Mutating an antibody Fv against an arginine-rich face of a YARHG domain

An arginine closed the target sequence, leaving a long, positively charged side chain at the very tip of the chain, near further arginines and exposed hydrophobic residues on the helices. The target was a YARHG domain-containing protein from Hyphomicrobiales, possibly a single domain of it, and the binder was an antibody Fv. All structures and changes in binding described here were computed, and none was measured.

Target sequence: MADQPCDQLWQQRNSIFKAGGYCFRTPRAIAAFGNAGCKYDNILDVPLSARDRQVVNDIQRIERIKACPR

Starting Fv: VH: EVQLVESGGGVVQPGGSLRLSCAASGFTSDDYEDSWIRQAPGKGLEWVSGIEDPLLDTYYRDSVKGRFTISRDNSRKTLYLQMNSLRAEDTAVYYCARREYGEYDNEIKDYWGQGTTVTVSS VL: DIVMTQTPLSLPVTPGEPASISCRSNQDPFPKLSKNVLEWYLQKPGQSPRLLIYKASNRASGVPDRFSGSGAGTDFTLRISRVEAEDVGVYYCMQLGLDSYTFGQGTKVDIK

A model of the two together, with the target as the first chain:
Amino acid sequence: MADQPCDQLWQQRNSIFKAGGYCFRTPRAIAAFGNAGCKYDNILDVPLSARDRQVVNDIQRIERIKACPR
Amino acid sequence: EVQLVESGGGVVQPGGSLRLSCAASGFTSDDYEDSWIRQAPGKGLEWVSGIEDPLLDTYYRDSVKGRFTISRDNSRKTLYLQMNSLRAEDTAVYYCARREYGEYDNEIKDYWGQGTTVTVSS
Amino acid sequence: DIVMTQTPLSLPVTPGEPASISCRSNQDPFPKLSKNVLEWYLQKPGQSPRLLIYKASNRASGVPDRFSGSGAGTDFTLRISRVEAEDVGVYYCMQLGLDSYTFGQGTKVDIK
């Protein structure tokens, strides 16, 4: 995970939110994933499994340690 | 003007409780982490707890797990530290701090409050 | 447990002279990212701490260029090329972990 490039980490994390029905707000995420059929405007409302939540948390922390672009 | 202001410190007996508050004003970034860092009299800095956007994940040093709870009320722009089962070794000045992350250059900007004093004595 | 050891703990200095502070971690939790997780902080007398150096060698905004950081792995150094009276205070290294932050015990820099 820490060995992966920043863009790959970003895509993995946001693909989980896409599958959960999140309505993206940033131009980068909208361009990469689109909002067709999205259900949740508030990221805290997105239904994530316990495993997916842990994966998202780990990726986010690694992105910050790597100083990845937002 | 960006500002963090702590409050809620005081003198309590061992086993007592306090809630610290940190009011944030003037911030516009949505990419940041907030922390509580403490400093016992005459001693160095010690990180206590952190909370980060967007999922509000919380982190604690081992010695405070189960006793302290960090939380944030976004509508009031206020960070809290609920401290229960206080011990003499928790006596310190408690600072709140915010780390903001730059969009492209990954520049880190930090902001600290003035600190609030917690004294745990019998 | 991560332990950050600073040397020296007390550093009396003469203005105009160079100063150097060492920071050693007992663990390298992110071997390819050791620099990314190392920071230096300064707490001047009577003030709150502030970030001085991030990613081992990057100066934070407003930090004079007489401050420089170096190192990798578990060994890092803060250098002040010419100490000024305003540089008095306690310097801390800090390592970011996955779920916690760890400060060194501090180095008090004071005028001789």

Residues were numbered sequentially along each chain; antibody residues are labelled heavy or light. Each design was compared with the parent sequence, the best found up to that point.

The first design combined heavy Asp31→Met, heavy Asp57→Asn and light Leu98→Trp, and was predicted to bind far better. In CDR-L3, the leucine had contacted only target Arg61, whereas the tryptophan lay against Arg61 and Ile65 and made a backbone hydrogen bond to Arg64. Heavy Met31 gave up salt bridges to target Arg64 and Arg70 but still rested on Arg70, and heavy Asn57 kept a hydrogen bond to target Asn57. The broad indole plausibly suited the nonpolar surface, but the pose shifted and no mutation could be credited alone. All three entered the parent sequence.

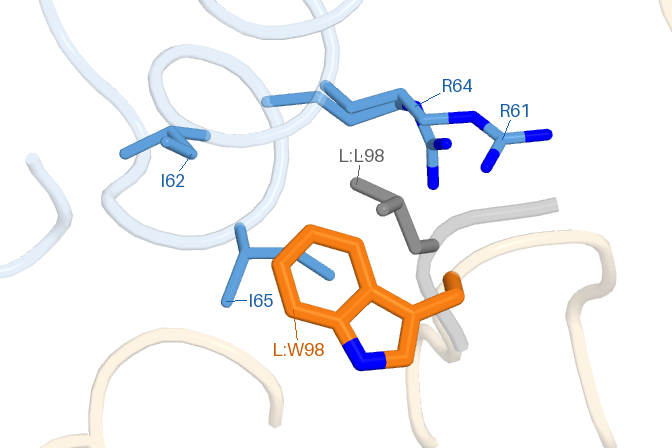
Light Leu98→Trp beside target Arg61, Ile62, Arg64 and Ile65, with the old side chain in gray, the new in orange and the target in blue. Only one of the repeated predictions is pictured each time, with dashes for its possible hydrogen bonds; the text counts only contacts that most of the models share.

Heavy Ile108→Leu left predicted binding essentially unchanged. Neither isomer made lasting contact with the target from this CDR-H3 position, and isoleucine was retained.

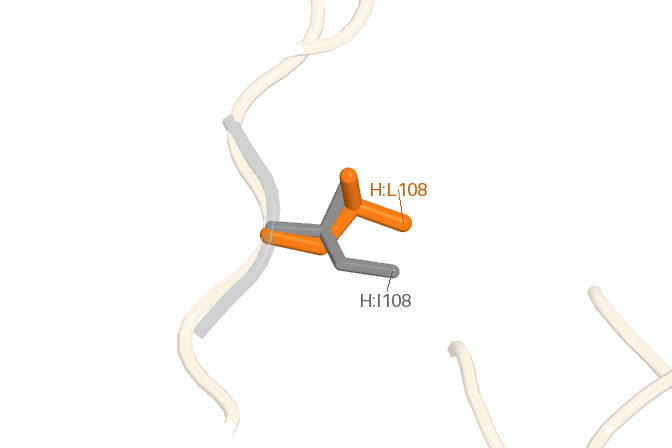
Heavy Ile108→Leu, with no target residue near enough to draw.

With heavy Asn57→Leu, Tyr59→Asp and Glu103→Tyr together, computed binding went down sharply. Leucine touched target Asn57 without hydrogen bonding to it. Tyrosine rested on target Arg70, abandoning the glutamate's hydrogen bonds to Thr26 and Arg28. Heavy Asp59 gained a salt bridge to target Arg61, where tyrosine had made little contact, but this apparently could not offset the lost polar pairings. The set was discarded.

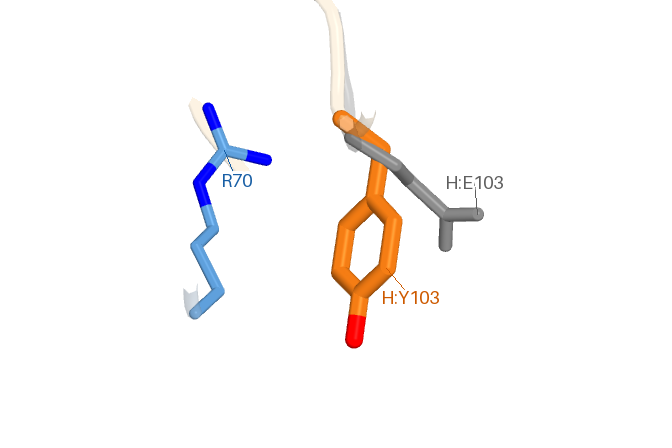
Heavy Glu103→Tyr near target Arg70, with the old binder overlaid on the new pose.

Heavy Pro54→Gly was expected to reduce affinity greatly. The proline in CDR-H2 had nestled against target Phe17, Ile43 and Gln60, while glycine only grazed Leu44 and the pose moved. Losing the ring probably both emptied a largely hydrophobic patch and loosened the loop. Proline stayed.

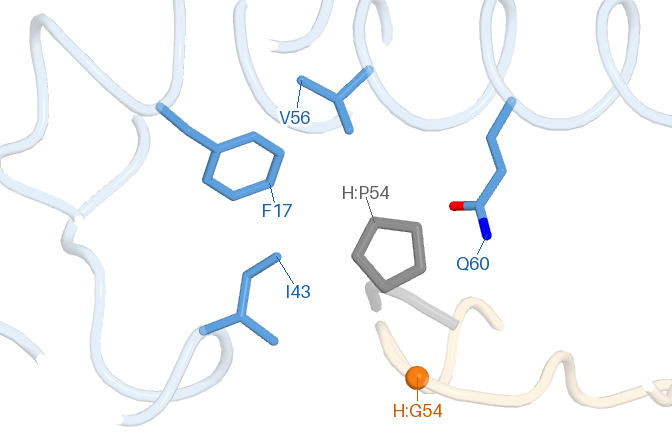
Heavy Pro54→Gly with target Phe17, Ile43, Val56 and Gln60.

For light Val37→Trp, predicted binding was much weaker. The valine in CDR-L1 had sat against target Ile65, and the mutant could not be placed reliably on the target. Crowding by the large ring was a plausible but unconfirmed cause, and the mutation was dropped.

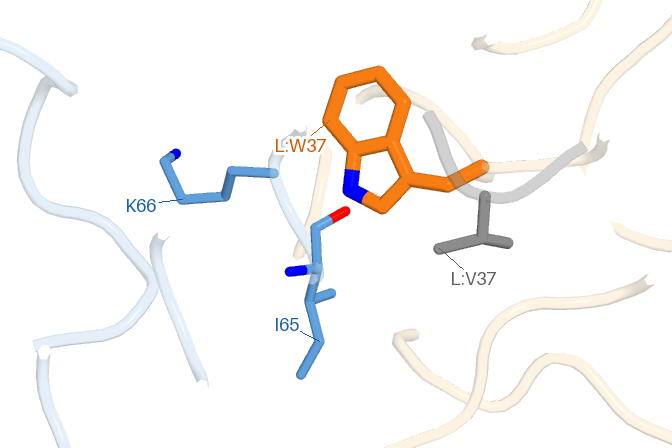
Light Val37→Trp near target Ile65 and Lys66.

Predicted affinity held steady with light Leu96→Ile. Leucine had only brushed target Arg64 and Ile65, and isoleucine brushed Arg64, so branching seemed unimportant at this fringe position. The parent sequence was kept.

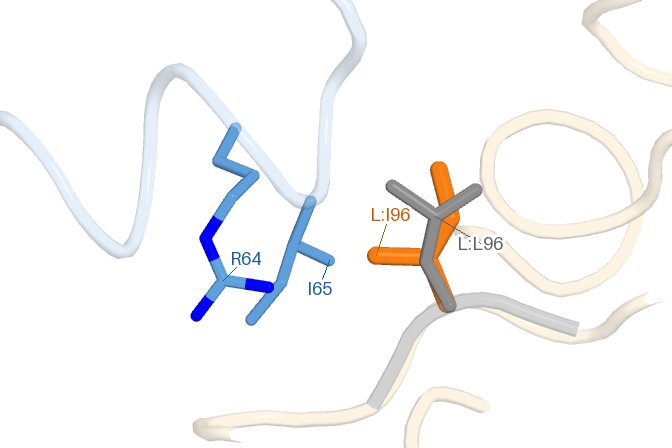
Light Leu96→Ile near target Arg64 and Ile65.

The design carrying heavy Tyr101→Asp was predicted to bind far worse and was set aside. The tyrosine in CDR-H3 had lain against target Arg70, which the short aspartate scarcely reached. The pose shifted, and Arg70 lost its salt bridge with heavy Glu33 and its backbone hydrogen bond with heavy Gly102. Opposite charge was apparently no substitute for a side chain large enough to cover the arginine.

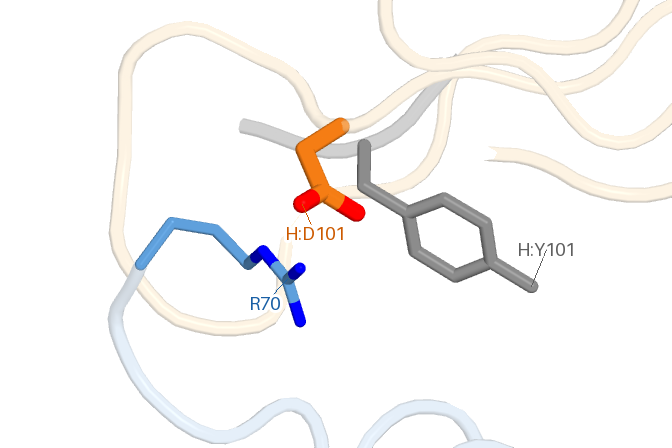
Heavy Tyr101→Asp near target Arg70, with the old binder overlaid on the new pose.

Heavy Glu52→Phe made predicted binding stronger. The glutamate in CDR-H2 had hydrogen bonded to target Gln60 and formed a salt bridge with Arg64; phenylalanine simply packed against Arg64. An aromatic face can cover an arginine without the cost of stripping water from a carboxylate, which may explain the gain. Phenylalanine joined the parent sequence.

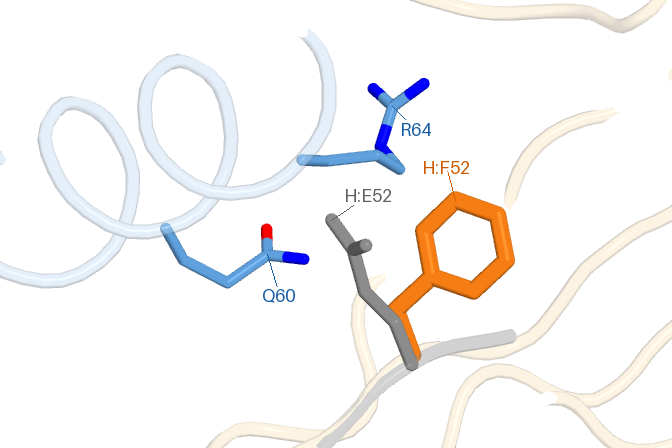
Heavy Glu52→Phe with target Gln60 and Arg64.

Predicted affinity decreased with heavy Glu33→Ser. The glutamate in CDR-H1 had leaned on target Arg64 and formed a salt bridge with Arg70, whereas serine barely met Arg64. Although heavy Asp30 took up a salt bridge to Arg70, the acid seemed more useful at heavy position 33, and glutamate was retained.

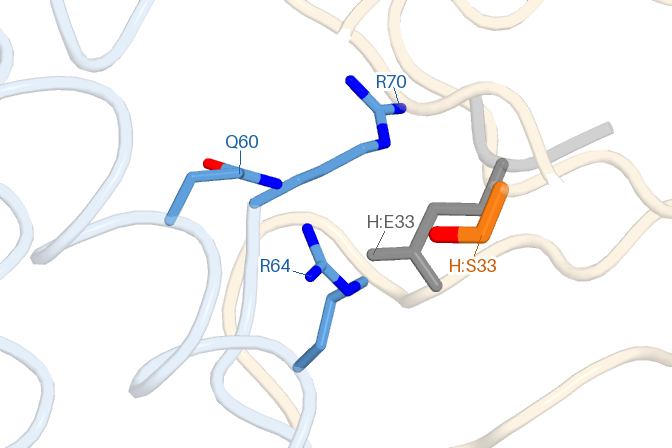
Heavy Glu33→Ser with target Gln60, Arg64 and Arg70.

Heavy Leu55→Val, heavy Gly102→Arg and light Val37→Leu were jointly expected to reduce affinity severely. In the parent sequence, heavy Leu55 lay among target Phe17, Leu48, Arg53 and Val56, heavy Gly102 bonded to the backbone of Arg70, and light Val37 touched Ile65. No dependable pose emerged for the mutant, so shortened reach, charge repulsion and crowding all remained possible causes. None of these mutations was kept.

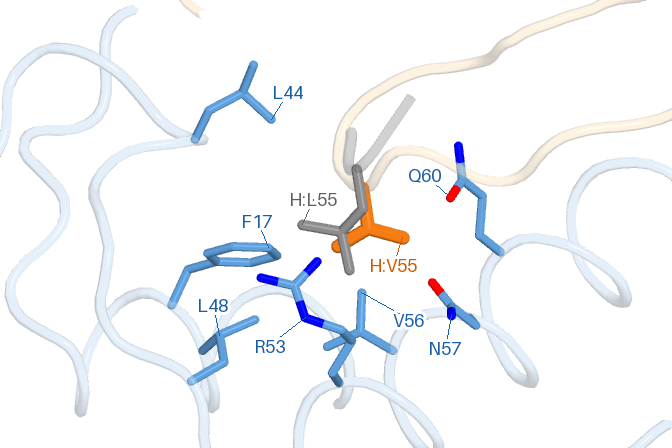
Heavy Leu55→Val with target Phe17, Leu44, Leu48, Arg53, Val56, Asn57 and Gln60.

Computed binding went down with heavy Asn57→Ile. Like the earlier leucine, isoleucine touched target Asn57 but could not hydrogen bond to it, suggesting that this target amide preferred a polar partner. Asparagine remained.

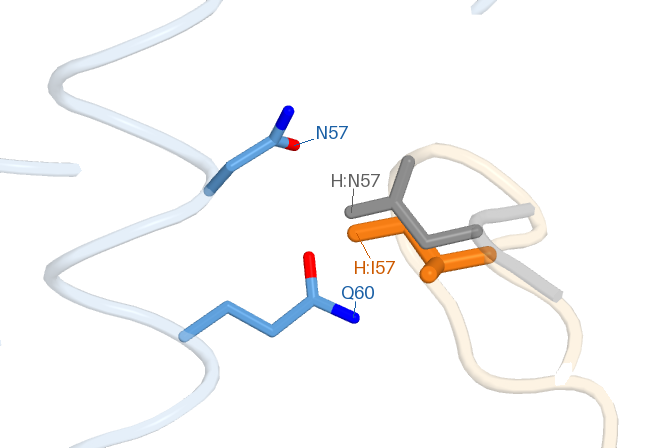
Heavy Asn57→Ile with target Asn57 and Gln60.

Heavy Leu56→Ala was expected to enhance affinity and was carried forward. Both side chains contacted target Leu44, so a methyl group apparently sufficed. Nearby, heavy Leu55 traded contact with target Phe17 and Leu48 for Asn57, and heavy Asn74 gained a backbone hydrogen bond to target Asn42. These adjustments did not clearly explain the improvement.

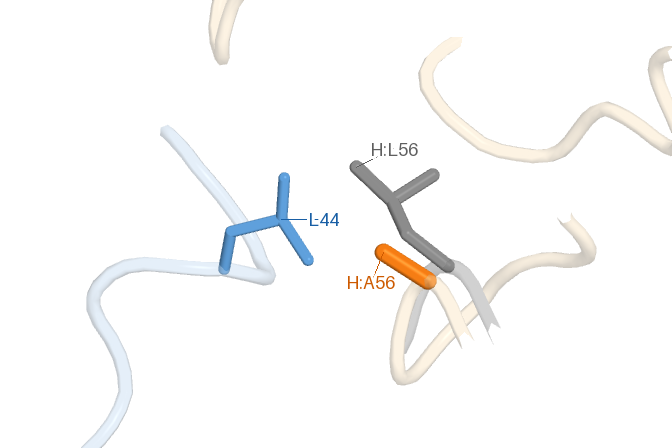
Heavy Leu56→Ala beside target Leu44.

When heavy Glu33→Asp, light Phe30→Leu and light Val37→Ala were combined, predicted affinity increased. Aspartate preserved the salt bridge to target Arg70 while releasing Arg64, which gained packing and a hydrogen bond from light Tyr101. Leucine kept the phenylalanine's contact with target Ile65, from which alanine largely withdrew. Smaller side chains may have let the loops settle better, although their contributions could not be separated. This design became the parent sequence.

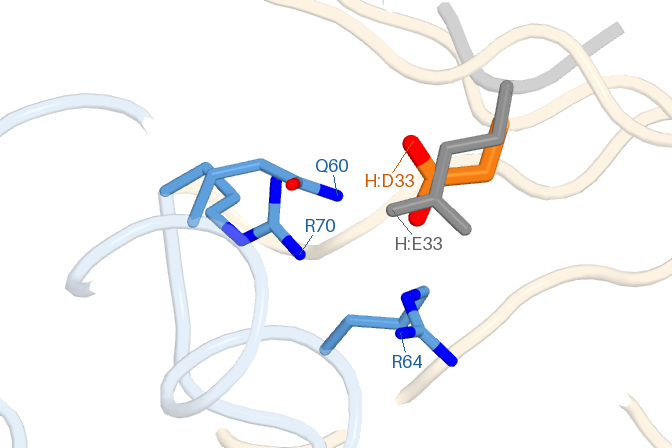
Heavy Glu33→Asp with target Gln60, Arg64 and Arg70.

Heavy Met31→Asp, Asp33→Glu and Pro54→Ser together gave much weaker predicted binding and were not adopted. Aspartate touched target Arg70 more closely than methionine had, and glutamate kept the Arg70 salt bridge while regaining Arg64. Serine retained contact with target Ile43 and hydrogen bonded to Gln60, but lost the proline's packing on Arg13 and Phe17. Given the glycine result, removal of the proline was the likeliest cause.

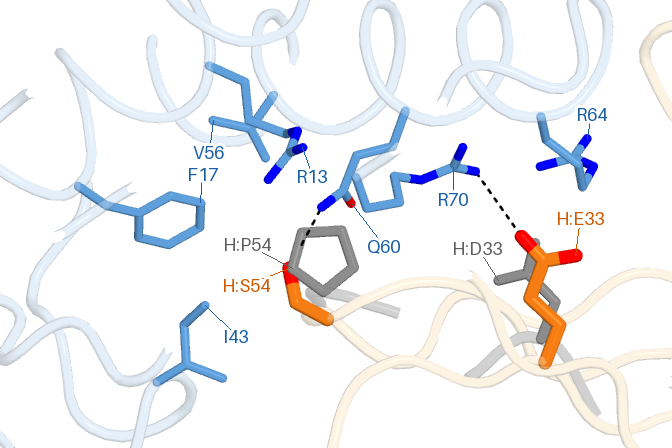
Heavy Pro54→Ser and Asp33→Glu with target Arg13, Phe17, Ile43, Val56, Gln60, Arg64 and Arg70.

With heavy Asn57→Thr, Tyr101→Met and Glu103→Leu, computed binding stayed about level. Threonine kept the hydrogen bond to target Asn57 and added another to Gln60. Methionine covered target Arg70, as tyrosine had, and also reached Ala67, while leucine lost the glutamate's hydrogen bonds to Arg28. Gains and losses may have cancelled, and the parent sequence stood.

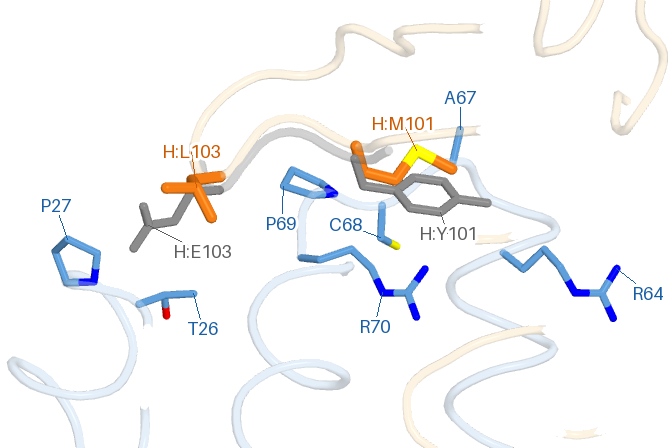
Heavy Glu103→Leu and Tyr101→Met with target Thr26, Pro27, Arg64, Ala67, Cys68, Pro69 and Arg70.

The best design overall carried heavy Asp31→Met, Glu33→Asp, Glu52→Phe, Leu56→Ala and Asp57→Asn, with light Phe30→Leu, Val37→Ala and Leu98→Trp. It was predicted to bind far better than the starting Fv, through a confidently modelled interface.

Final Fv: VH: EVQLVESGGGVVQPGGSLRLSCAASGFTSDMYDDSWIRQAPGKGLEWVSGIFDPLANTYYRDSVKGRFTISRDNSRKTLYLQMNSLRAEDTAVYYCARREYGEYDNEIKDYWGQGTTVTVSS VL: DIVMTQTPLSLPVTPGEPASISCRSNQDPLPKLSKNALEWYLQKPGQSPRLLIYKASNRASGVPDRFSGSGAGTDFTLRISRVEAEDVGVYYCMQLGWDSYTFGQGTKVDIK

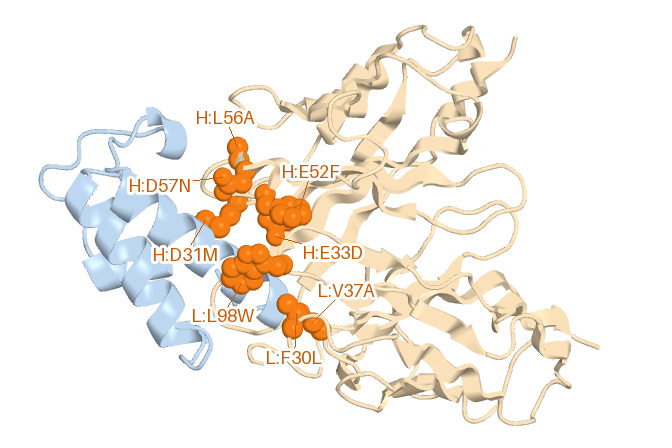
The final complex, with the target in pale blue, the binder in pale orange and side chains that differ from the start as orange spheres.

Taken together, the predictions favored covering this target's arginines as well as pairing their charges. Target Arg70 was best served by an acid at heavy 33 and a large uncharged residue at heavy 101, and Arg64 by phenylalanine at heavy 52. The patch around target Phe17 and Ile43 favored proline at heavy 54, flanked in the best design by leucine at heavy 55 and a small alanine at heavy 56. Target Asn57 favored a hydrogen-bonding partner at heavy 57, while tryptophan at light 98 and leucine at light 30 covered Ile65, though neither was tested alone. The predictions disfavored replacing that proline, removing the acid at heavy 33, placing aspartate at heavy 101 or a hydrophobic residue at heavy 57, and adding bulk at light 37.